# Substitutions in a nanobody designed against FliS

The starting design was a 119-residue nanobody modelled against a largely helical surface of FliS, a flagellar secretion chaperone from Priestia.

Target sequence: MMKLNFITEELIYHKSPQELTAMMYEKFIQNIDEAVIAIQRSDYFTANEKIKQCNDILYQLGIGLTYQAGIIAEQLDTLYNYMSELLIMANFKKDTFILCEVQQMMKKLSNAWNEVLKATPKVTSSLRKNKLSSYE

Starting nanobody: QVQLQESGGGLVQAGGSLRLSCAASGFTFRRYMMGWYRQAPGKEREFVAWIGGVGPTYYADSVKGRFTISRDNAKNTVYLQMNSLKPEDTAVYYCARIDMDSSDGAGYWGQGTQVTVSS

Predicted complex (target, then binder):
Amino acid sequence: MMKLNFITEELIYHKSPQELTAMMYEKFIQNIDEAVIAIQRSDYFTANEKIKQCNDILYQLGIGLTYQAGIIAEQLDTLYNYMSELLIMANFKKDTFILCEVQQMMKKLSNAWNEVLKATPKVTSSLRKNKLSSYE
Amino acid sequence: QVQLQESGGGLVQAGGSLRLSCAASGFTFRRYMMGWYRQAPGKEREFVAWIGGVGPTYYADSVKGRFTISRDNAKNTVYLQMNSLKPEDTAVYYCARIDMDSSDGAGYWGQGTQVTVSS
Repeated sequence: MMKLNFITEELIYHKSPQELTAMMYEKFIQNIDEAVIAIQRSDYFTANEKIKQCNDILYQLGIGLTYQAGIIAEQLDTLYNYMSELLIMANFKKDTFILCEVQQMMKKLSNAWNEVLKATPKVTSSLRKNKLSSYE
Repeated sequence: QVQLQESGGGLVQAGGSLRLSCAASGFTFRRYMMGWYRQAPGKEREFVAWIGGVGPTYYADSVKGRFTISRDNAKNTVYLQMNSLKPEDTAVYYCARIDMDSSDGAGYWGQGTQVTVSS
């Protein structure tokens, strides 16, 4: 079973599935930045690790859709699978342009997701302090 | 368990055509990028083509314009149409499920099918 190292038992206990999804989006975006920098420095071990972590995030997001069933779930599943294919290709070619395209897709998803979180009553304030909620 | 079975290989004269098929089972086929690789005698296995479940195709330069990869998600099958075959295309052709964990991109392989192109 693929597991995400940055998702701990304590986070799962204190965070809603929606908040965990937002954290996965942010980690994905951060990992792409790191992979691009690694490729530019010819650090292909780090690039491969960060791209693999992004793909693991997409897999976990896809599993989460099964538990959240709905019409939008099919569209997101298709999009996550497409993003995974692009990551594999980008990693094989060490193509930072493809990585940046995938990151832009995730940024759009993250922005839309955070707007949903702002409209939902919350048990904790941690996501309310997130810089993403202050778009200008 | 992942199973990949190639078929369609054989002997063909230069300039001829063959169509390879790969039947897949044991996984959610449409979710995985698939590919073809080949190994000529005495050489390392090399990439030929990749196809995404919903996305792009990618080809080795040596086969661009001559080979076409395709898939049928309803039949869990990937194909390689090989046209204008050359003696240097002679190899064992392997179907692969593409996996990020492998250095050459292929995590699972079929048994292979022999393609022999006579001059």

Residues are numbered sequentially along each chain, not by an antibody scheme. The nanobody's CDR2 loop lay along a FliS helix, with Trp50, Val54, Pro56 and Tyr58 covering a strip from target Tyr82 to Lys93 and the Gly53 backbone hydrogen-bonded to target Glu85. In CDR1, Met33 rested on target Ile88 and Met89, while Arg31 formed a salt bridge with target Asp77. CDR3 reached the region around target Lys52 through Met100 and Asp101.

Every structure here, and every gain, loss or lack of change, was estimated by computation rather than measured. Each design was built from and compared with the incumbent, the best design up to that point.

## 1. D101E

Asp101 in CDR3, the salt-bridge partner of target Lys52, was lengthened to glutamate. Affinity was expected to stay about the same, and the starting design remained the incumbent. Glu101 only grazed the lysine, which suggested that the salt bridge had contributed little, as is common for ion pairs exposed to water.

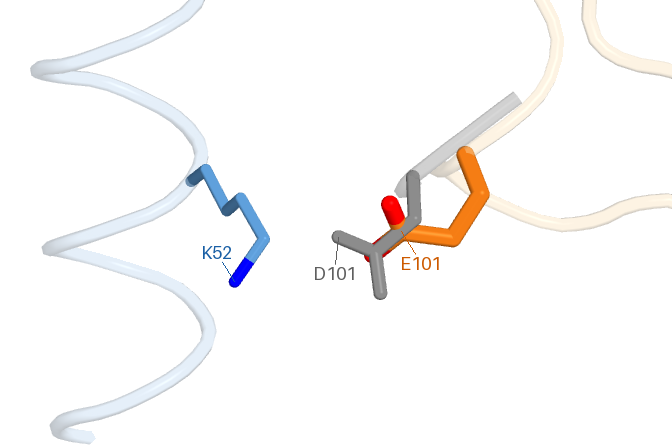
D101E beside target Lys52, with the old side chain in gray, the new one in orange and the target in blue. Only one of the repeated predictions is pictured each time, with dashes for its possible hydrogen bonds; a bond that most other predictions lack is treated as absent in the text.

## 2. G52T

Threonine replaced CDR2 Gly52, which lay just within reach of target Glu85. The substitution was expected to reduce affinity and was dropped. The nanobody could no longer be placed reliably on FliS, so no contacts were available to explain the loss. A branched side chain may have crowded the loop or restricted its backbone.

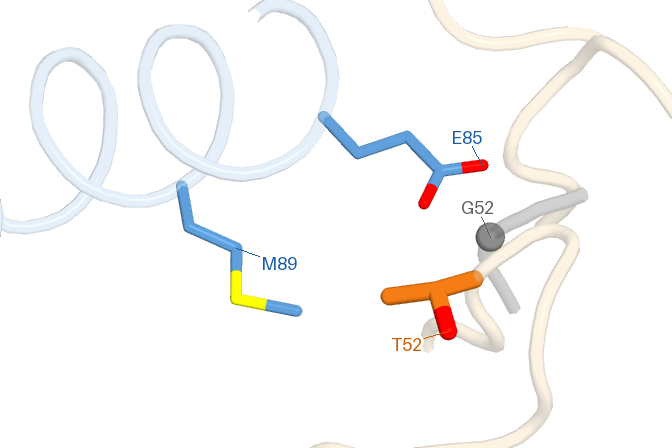
G52T with target Glu85 and Met89.

## 3. M100F

Met100 in CDR3, which nestled among target Ile51, Lys52, Asn55, Leu87, Ile88 and Asn91, became phenylalanine. Predicted affinity was essentially unchanged, so methionine stayed. The ring reached the same residues apart from Leu87, and one large hydrophobic side chain apparently served about as well as another.

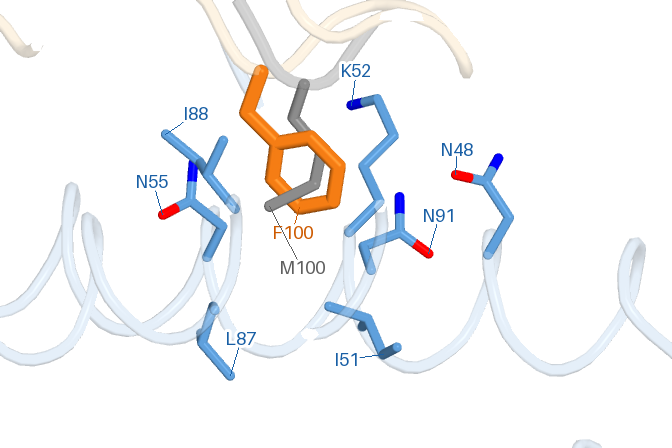
M100F among target Ile51, Lys52, Asn55, Leu87, Ile88 and Asn91.

## 4. M33H

Histidine was placed at CDR1 position 33, where methionine had leaned on target Ile88 and Met89. This was expected to reduce affinity, and the incumbent stood. The modelled complex was too uncertain to interpret, but a rigid, polar ring was plausibly a poor partner for these hydrophobic target side chains.

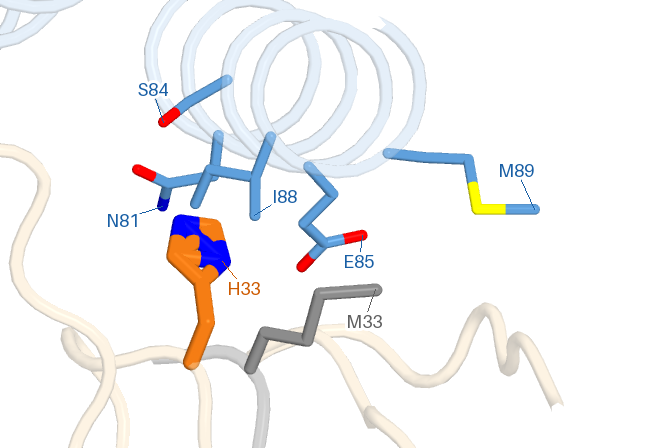
M33H near target Glu85, Ile88 and Met89.

## 5. W50K+G53N+V54Y

Three CDR2 residues changed together. Trp50 had covered target Ile88, Met89 and Phe92, the Gly53 backbone had bonded to target Glu85, and Val54 had met target Tyr82. The combination was expected to reduce affinity and was set aside. No dependable binding geometry emerged. Putting a charge over a hydrophobic patch was one possible cause, though the three effects could not be separated.

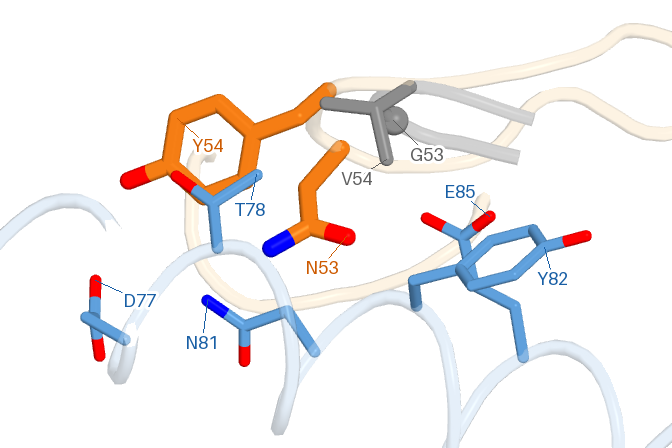
V54Y and G53N with target Asp77, Thr78, Asn81, Tyr82 and Glu85.

## 6. M100P

Proline replaced CDR3 Met100, whose long side chain had spanned the target surface from Ile51 and Lys52 across to Ile88 and Asn91. The substitution was expected to enhance affinity, and this design became the incumbent.

Pro100 kept only the contact with target Ile88, but CDR2 engaged differently. Binder Val54 gained a contact with target Asn81 and a backbone hydrogen bond to target Glu85, while binder Trp50 traded target Ile88 for Lys93. Proline may have stiffened CDR3, or the loss of bulk may have let CDR2 settle against the helix. Either reading fitted the neutral result with phenylalanine, and a residue's own contacts were evidently an incomplete guide to its value.

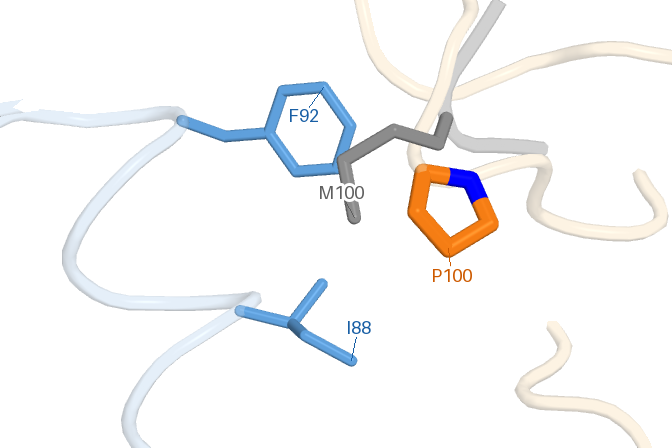
M100P with target Ile88 and Phe92, the old binder superimposed on the new pose.

## 7. V54G

Binder Val54, now resting against target Asn81 and Tyr82 with its backbone bonded to Glu85, was cut back to glycine. A large reduction in affinity was expected, and valine was retained. The variant had no trustworthy placement. Glycine can make the same backbone hydrogen bond, so lost side-chain packing or a looser loop seemed the likelier explanation.

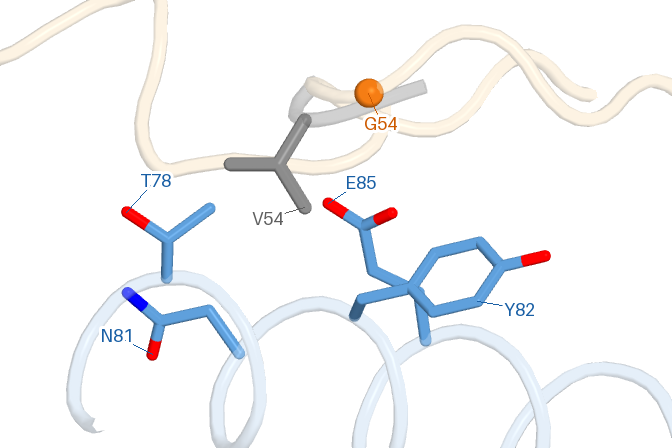
V54G with target Thr78, Asn81, Tyr82 and Glu85.

## 8. G55K

Next in CDR2, Gly55 had only skimmed target Tyr82 and Glu85 before it became lysine. This was expected to reduce affinity sharply and was not carried forward. The model gave no reliable contacts to account for it. Glycine can adopt backbone angles unfavorable to other residues, and the loop may have needed that freedom here.

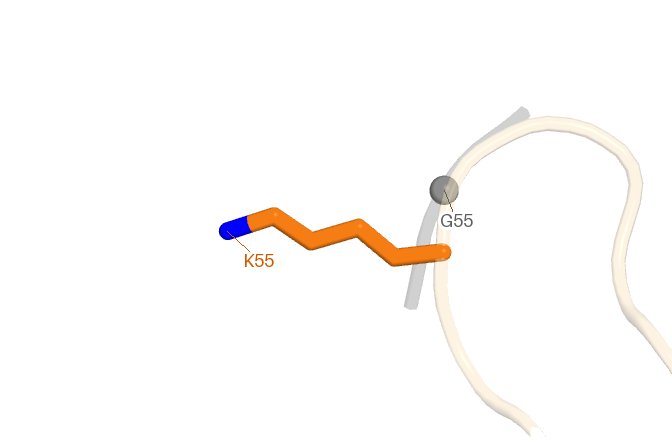
G55K, with no target residue near enough to be drawn.

## 9. W50E

Glutamate took the place of binder Trp50, whose ring lay across target Met89, Phe92 and Lys93. Predicted affinity fell steeply, leaving the incumbent in place, and the variant's position on FliS was unresolved. Although a target lysine was nearby, any charge attraction probably could not repay the loss of a broad nonpolar surface. The earlier combination containing W50K was consistent with this reading.

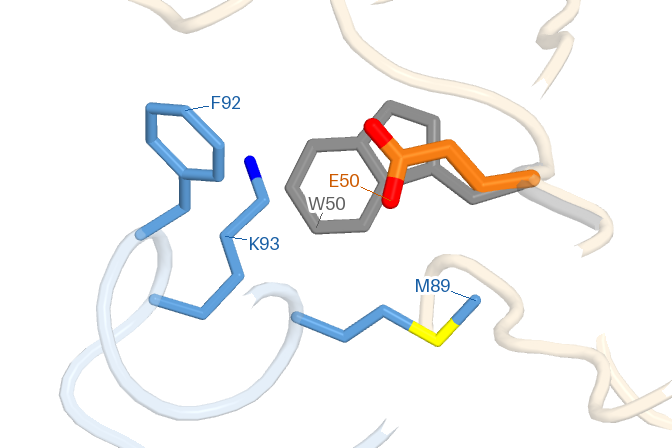
W50E with target Met89, Phe92 and Lys93, the variant superimposed on the earlier design's pose.

## 10. P56A+T57I+S102I

This design altered two loops. In CDR2, Pro56 had sat against target Tyr82, Glu85, Leu86 and Met89, and Thr57 had brushed Met89. In CDR3, Ser102 had made marginal contact with target Phe92. Together the substitutions were expected to enhance affinity, and all three joined M100P in the incumbent.

Ala56 preserved proline's contacts and added a backbone hydrogen bond to target Glu85, plausibly through the amide hydrogen that proline lacks. Both new isoleucines remained peripheral. Elsewhere, binder Val54 gained packing against target Glu85 as binder Met33 lost it, and binder Ile98 met target Phe92. The new hydrogen bond was an attractive explanation, but no design isolated P56A.

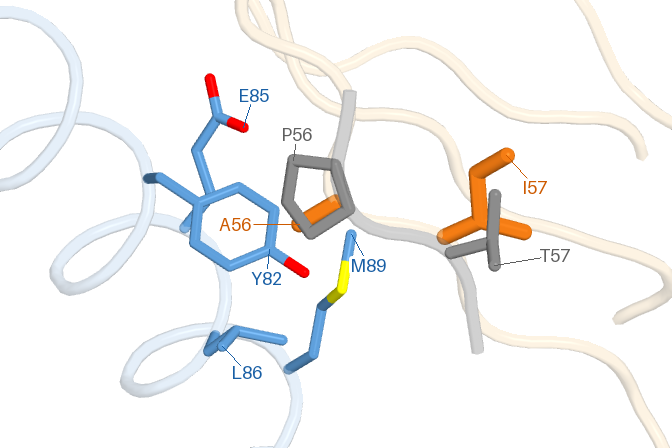
P56A and T57I with target Tyr82, Glu85, Leu86 and Met89.

## 11. A56S

Serine added a hydroxyl to binder Ala56, which was tucked among target Tyr82, Glu85, Leu86 and Met89. The change was expected to reduce affinity, so alanine stayed.

Ser56 hydrogen-bonded to target Glu85 but lost the close packing, and the nanobody shifted. Its framework residue Phe47 moved from target Lys93 to Phe92, and its Trp50 from target Lys93 to Ile88. Binder Met33 also replaced Val54 in packing against target Glu85. This largely nonpolar niche seemed to suit alanine or proline better than a hydroxyl.

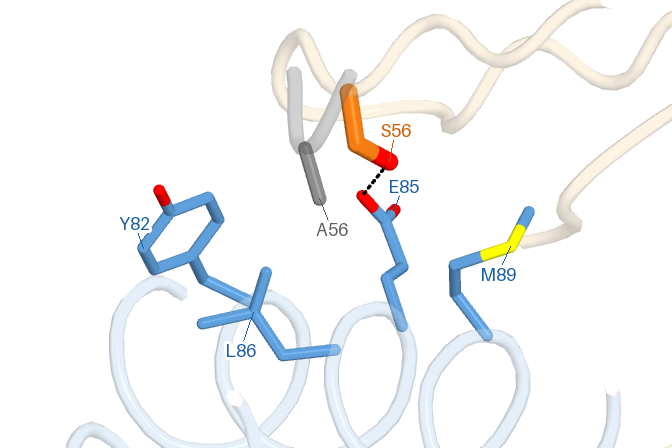
A56S among target Tyr82, Glu85, Leu86 and Met89.

## 12. G55D+A56D+I57W

Aspartates replaced binder Gly55 and Ala56, both bonded through their backbones to target Glu85, and tryptophan replaced binder Ile57 at the fringe of target Met89. The set was expected to reduce affinity greatly and was discarded. No credible complex was obtained. Repulsion between the new carboxylates and Glu85 was a reasonable suspicion, although the missing glycine or the bulky tryptophan could also have mattered.

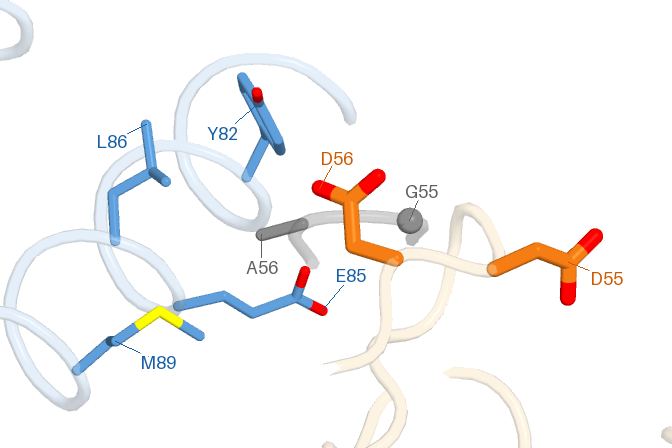
A56D and G55D with target Tyr82, Glu85, Leu86 and Met89.

## 13. G52K+G55A+G105Q

Three binder glycines acquired side chains. Gly52 had lightly touched target Glu85 and Met89, Gly55 had bonded to Glu85, and Gly105 in CDR3 had grazed target Phe92. Much lower affinity was predicted, and the incumbent held. The binding mode was uncertain and no single cause could be assigned, but positions 52 and 55 had each already responded poorly to losing glycine.

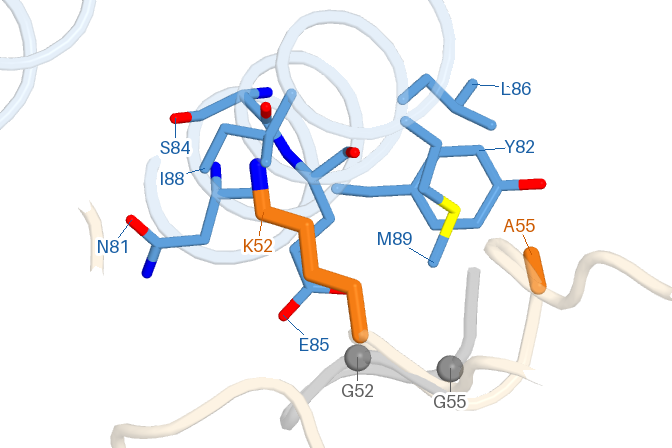
G52K and G55A near target Tyr82, Glu85 and Met89, the variant superimposed on the earlier design's pose.

## 14. M33I

In CDR1, Met33 was still in contact with target Ile88 and Met89 when it became isoleucine. The substitution was expected to enhance affinity and was carried forward in a new incumbent. Ile33 held those contacts and also pressed against target Glu85. Unlike histidine, it kept the position aliphatic, and its branched, less flexible side chain may have fitted the helix more snugly than methionine.

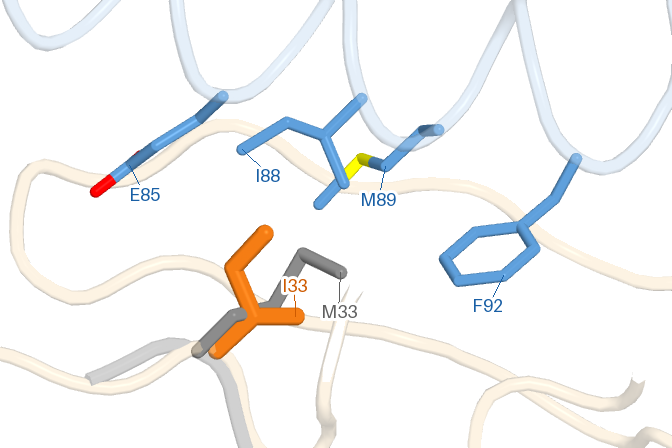
M33I with target Glu85, Ile88, Met89 and Phe92.

## 15. I33V+I51M+G53N

Binder Ile33, seated on target Glu85, Ile88 and Met89, was shortened to valine. Two CDR2 residues changed with it: Ile51, at the edge of target Met89, and Gly53, whose backbone bonded to target Glu85. This trio was expected to reduce affinity severely, and none was kept. The model offered no firm arrangement to inspect. G53N had also appeared in design 5, which made it a suspect, but it was never tried alone.

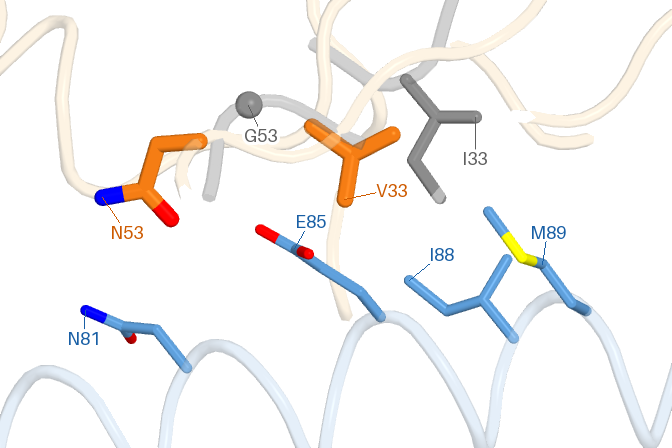
I33V and G53N with target Asn81, Glu85, Ile88 and Met89.

## 16. G52S+V54S+A56G

In CDR2, serine replaced Gly52, which bordered target Glu85 and Met89, and Val54, which lay against target Thr78, Asn81, Tyr82 and Glu85. Ala56 lost its methyl group beside target Leu86 and Met89. Expected affinity dropped far below that of the incumbent, which was retained. Contacts could not be assigned with confidence, but the result agreed with earlier losses from single substitutions at each position.

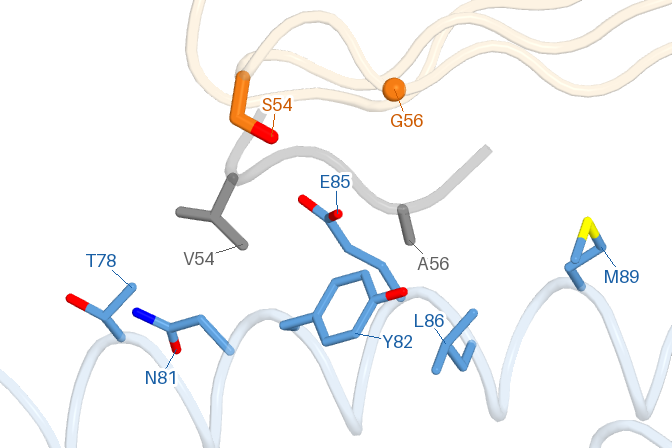
V54S and A56G with target Thr78, Asn81, Tyr82, Glu85, Leu86 and Met89.

## 17. I33Y

Tyrosine replaced binder Ile33 at its contact with target Glu85, Ile88 and Met89. This was expected to reduce affinity by a wide margin, so isoleucine remained. The nanobody found no well-defined position. As with histidine, an aromatic ring bearing a polar group probably fitted poorly where aliphatic side chains had been accommodated.

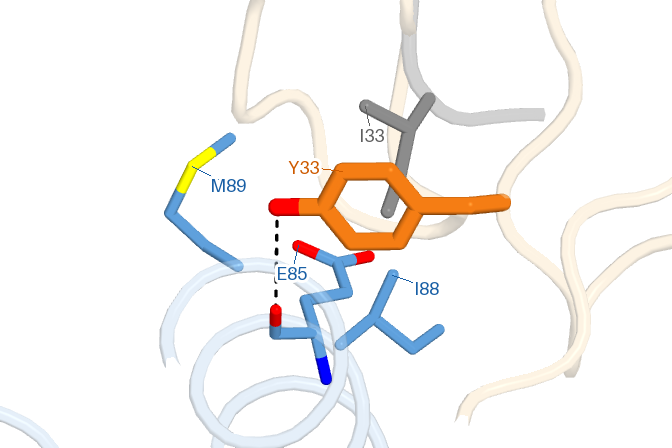
I33Y with target Glu85, Ile88 and Met89.

## The final design

The best of the series was design 14, carrying M33I+P56A+T57I+M100P+S102I. These substitutions together were expected to enhance affinity greatly over the starting design, and the interface was predicted with confidence.

Final sequence: QVQLQESGGGLVQAGGSLRLSCAASGFTFRRYIMGWYRQAPGKEREFVAWIGGVGAIYYADSVKGRFTISRDNAKNTVYLQMNSLKPEDTAVYYCARIDPDISDGAGYWGQGTQVTVSS

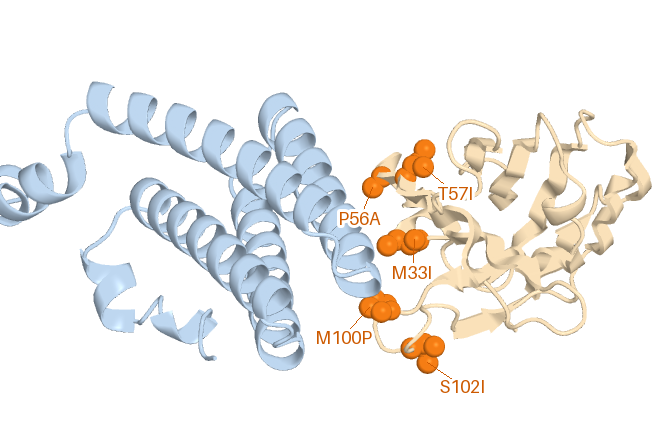
The whole final complex, with FliS in pale blue, the nanobody in pale orange and the side chains that differ from the start as orange spheres.

## What FliS wants from a binder

The predictions favored a compact CDR2 whose backbone, from Gly53 through Ala56, hydrogen-bonded to target Glu85. They preferred glycine at binder positions 52 and 55, valine at 54 against target Tyr82, and a small nonpolar residue at 56 beside target Leu86 and Met89.

Around that loop, they favored hydrophobic cover for target Ile88, Met89 and Phe92, supplied by the binder's aliphatic Ile33, aromatic Trp50, Ile98 and Pro100. Proline was preferred at 100 over larger residues with a wider reach. Binder Phe47 and Tyr58 extended the modelled interface to target Lys93, with Tyr58 also hydrogen-bonding to target Asp95, although neither was varied. The salt bridge to target Lys52 appeared dispensable.

On these predictions, the binder changes to avoid were polar rings at 33, added side chains at 52 or 55, loss of the side chain at 54, a polar group at 56 and a charge in place of Trp50.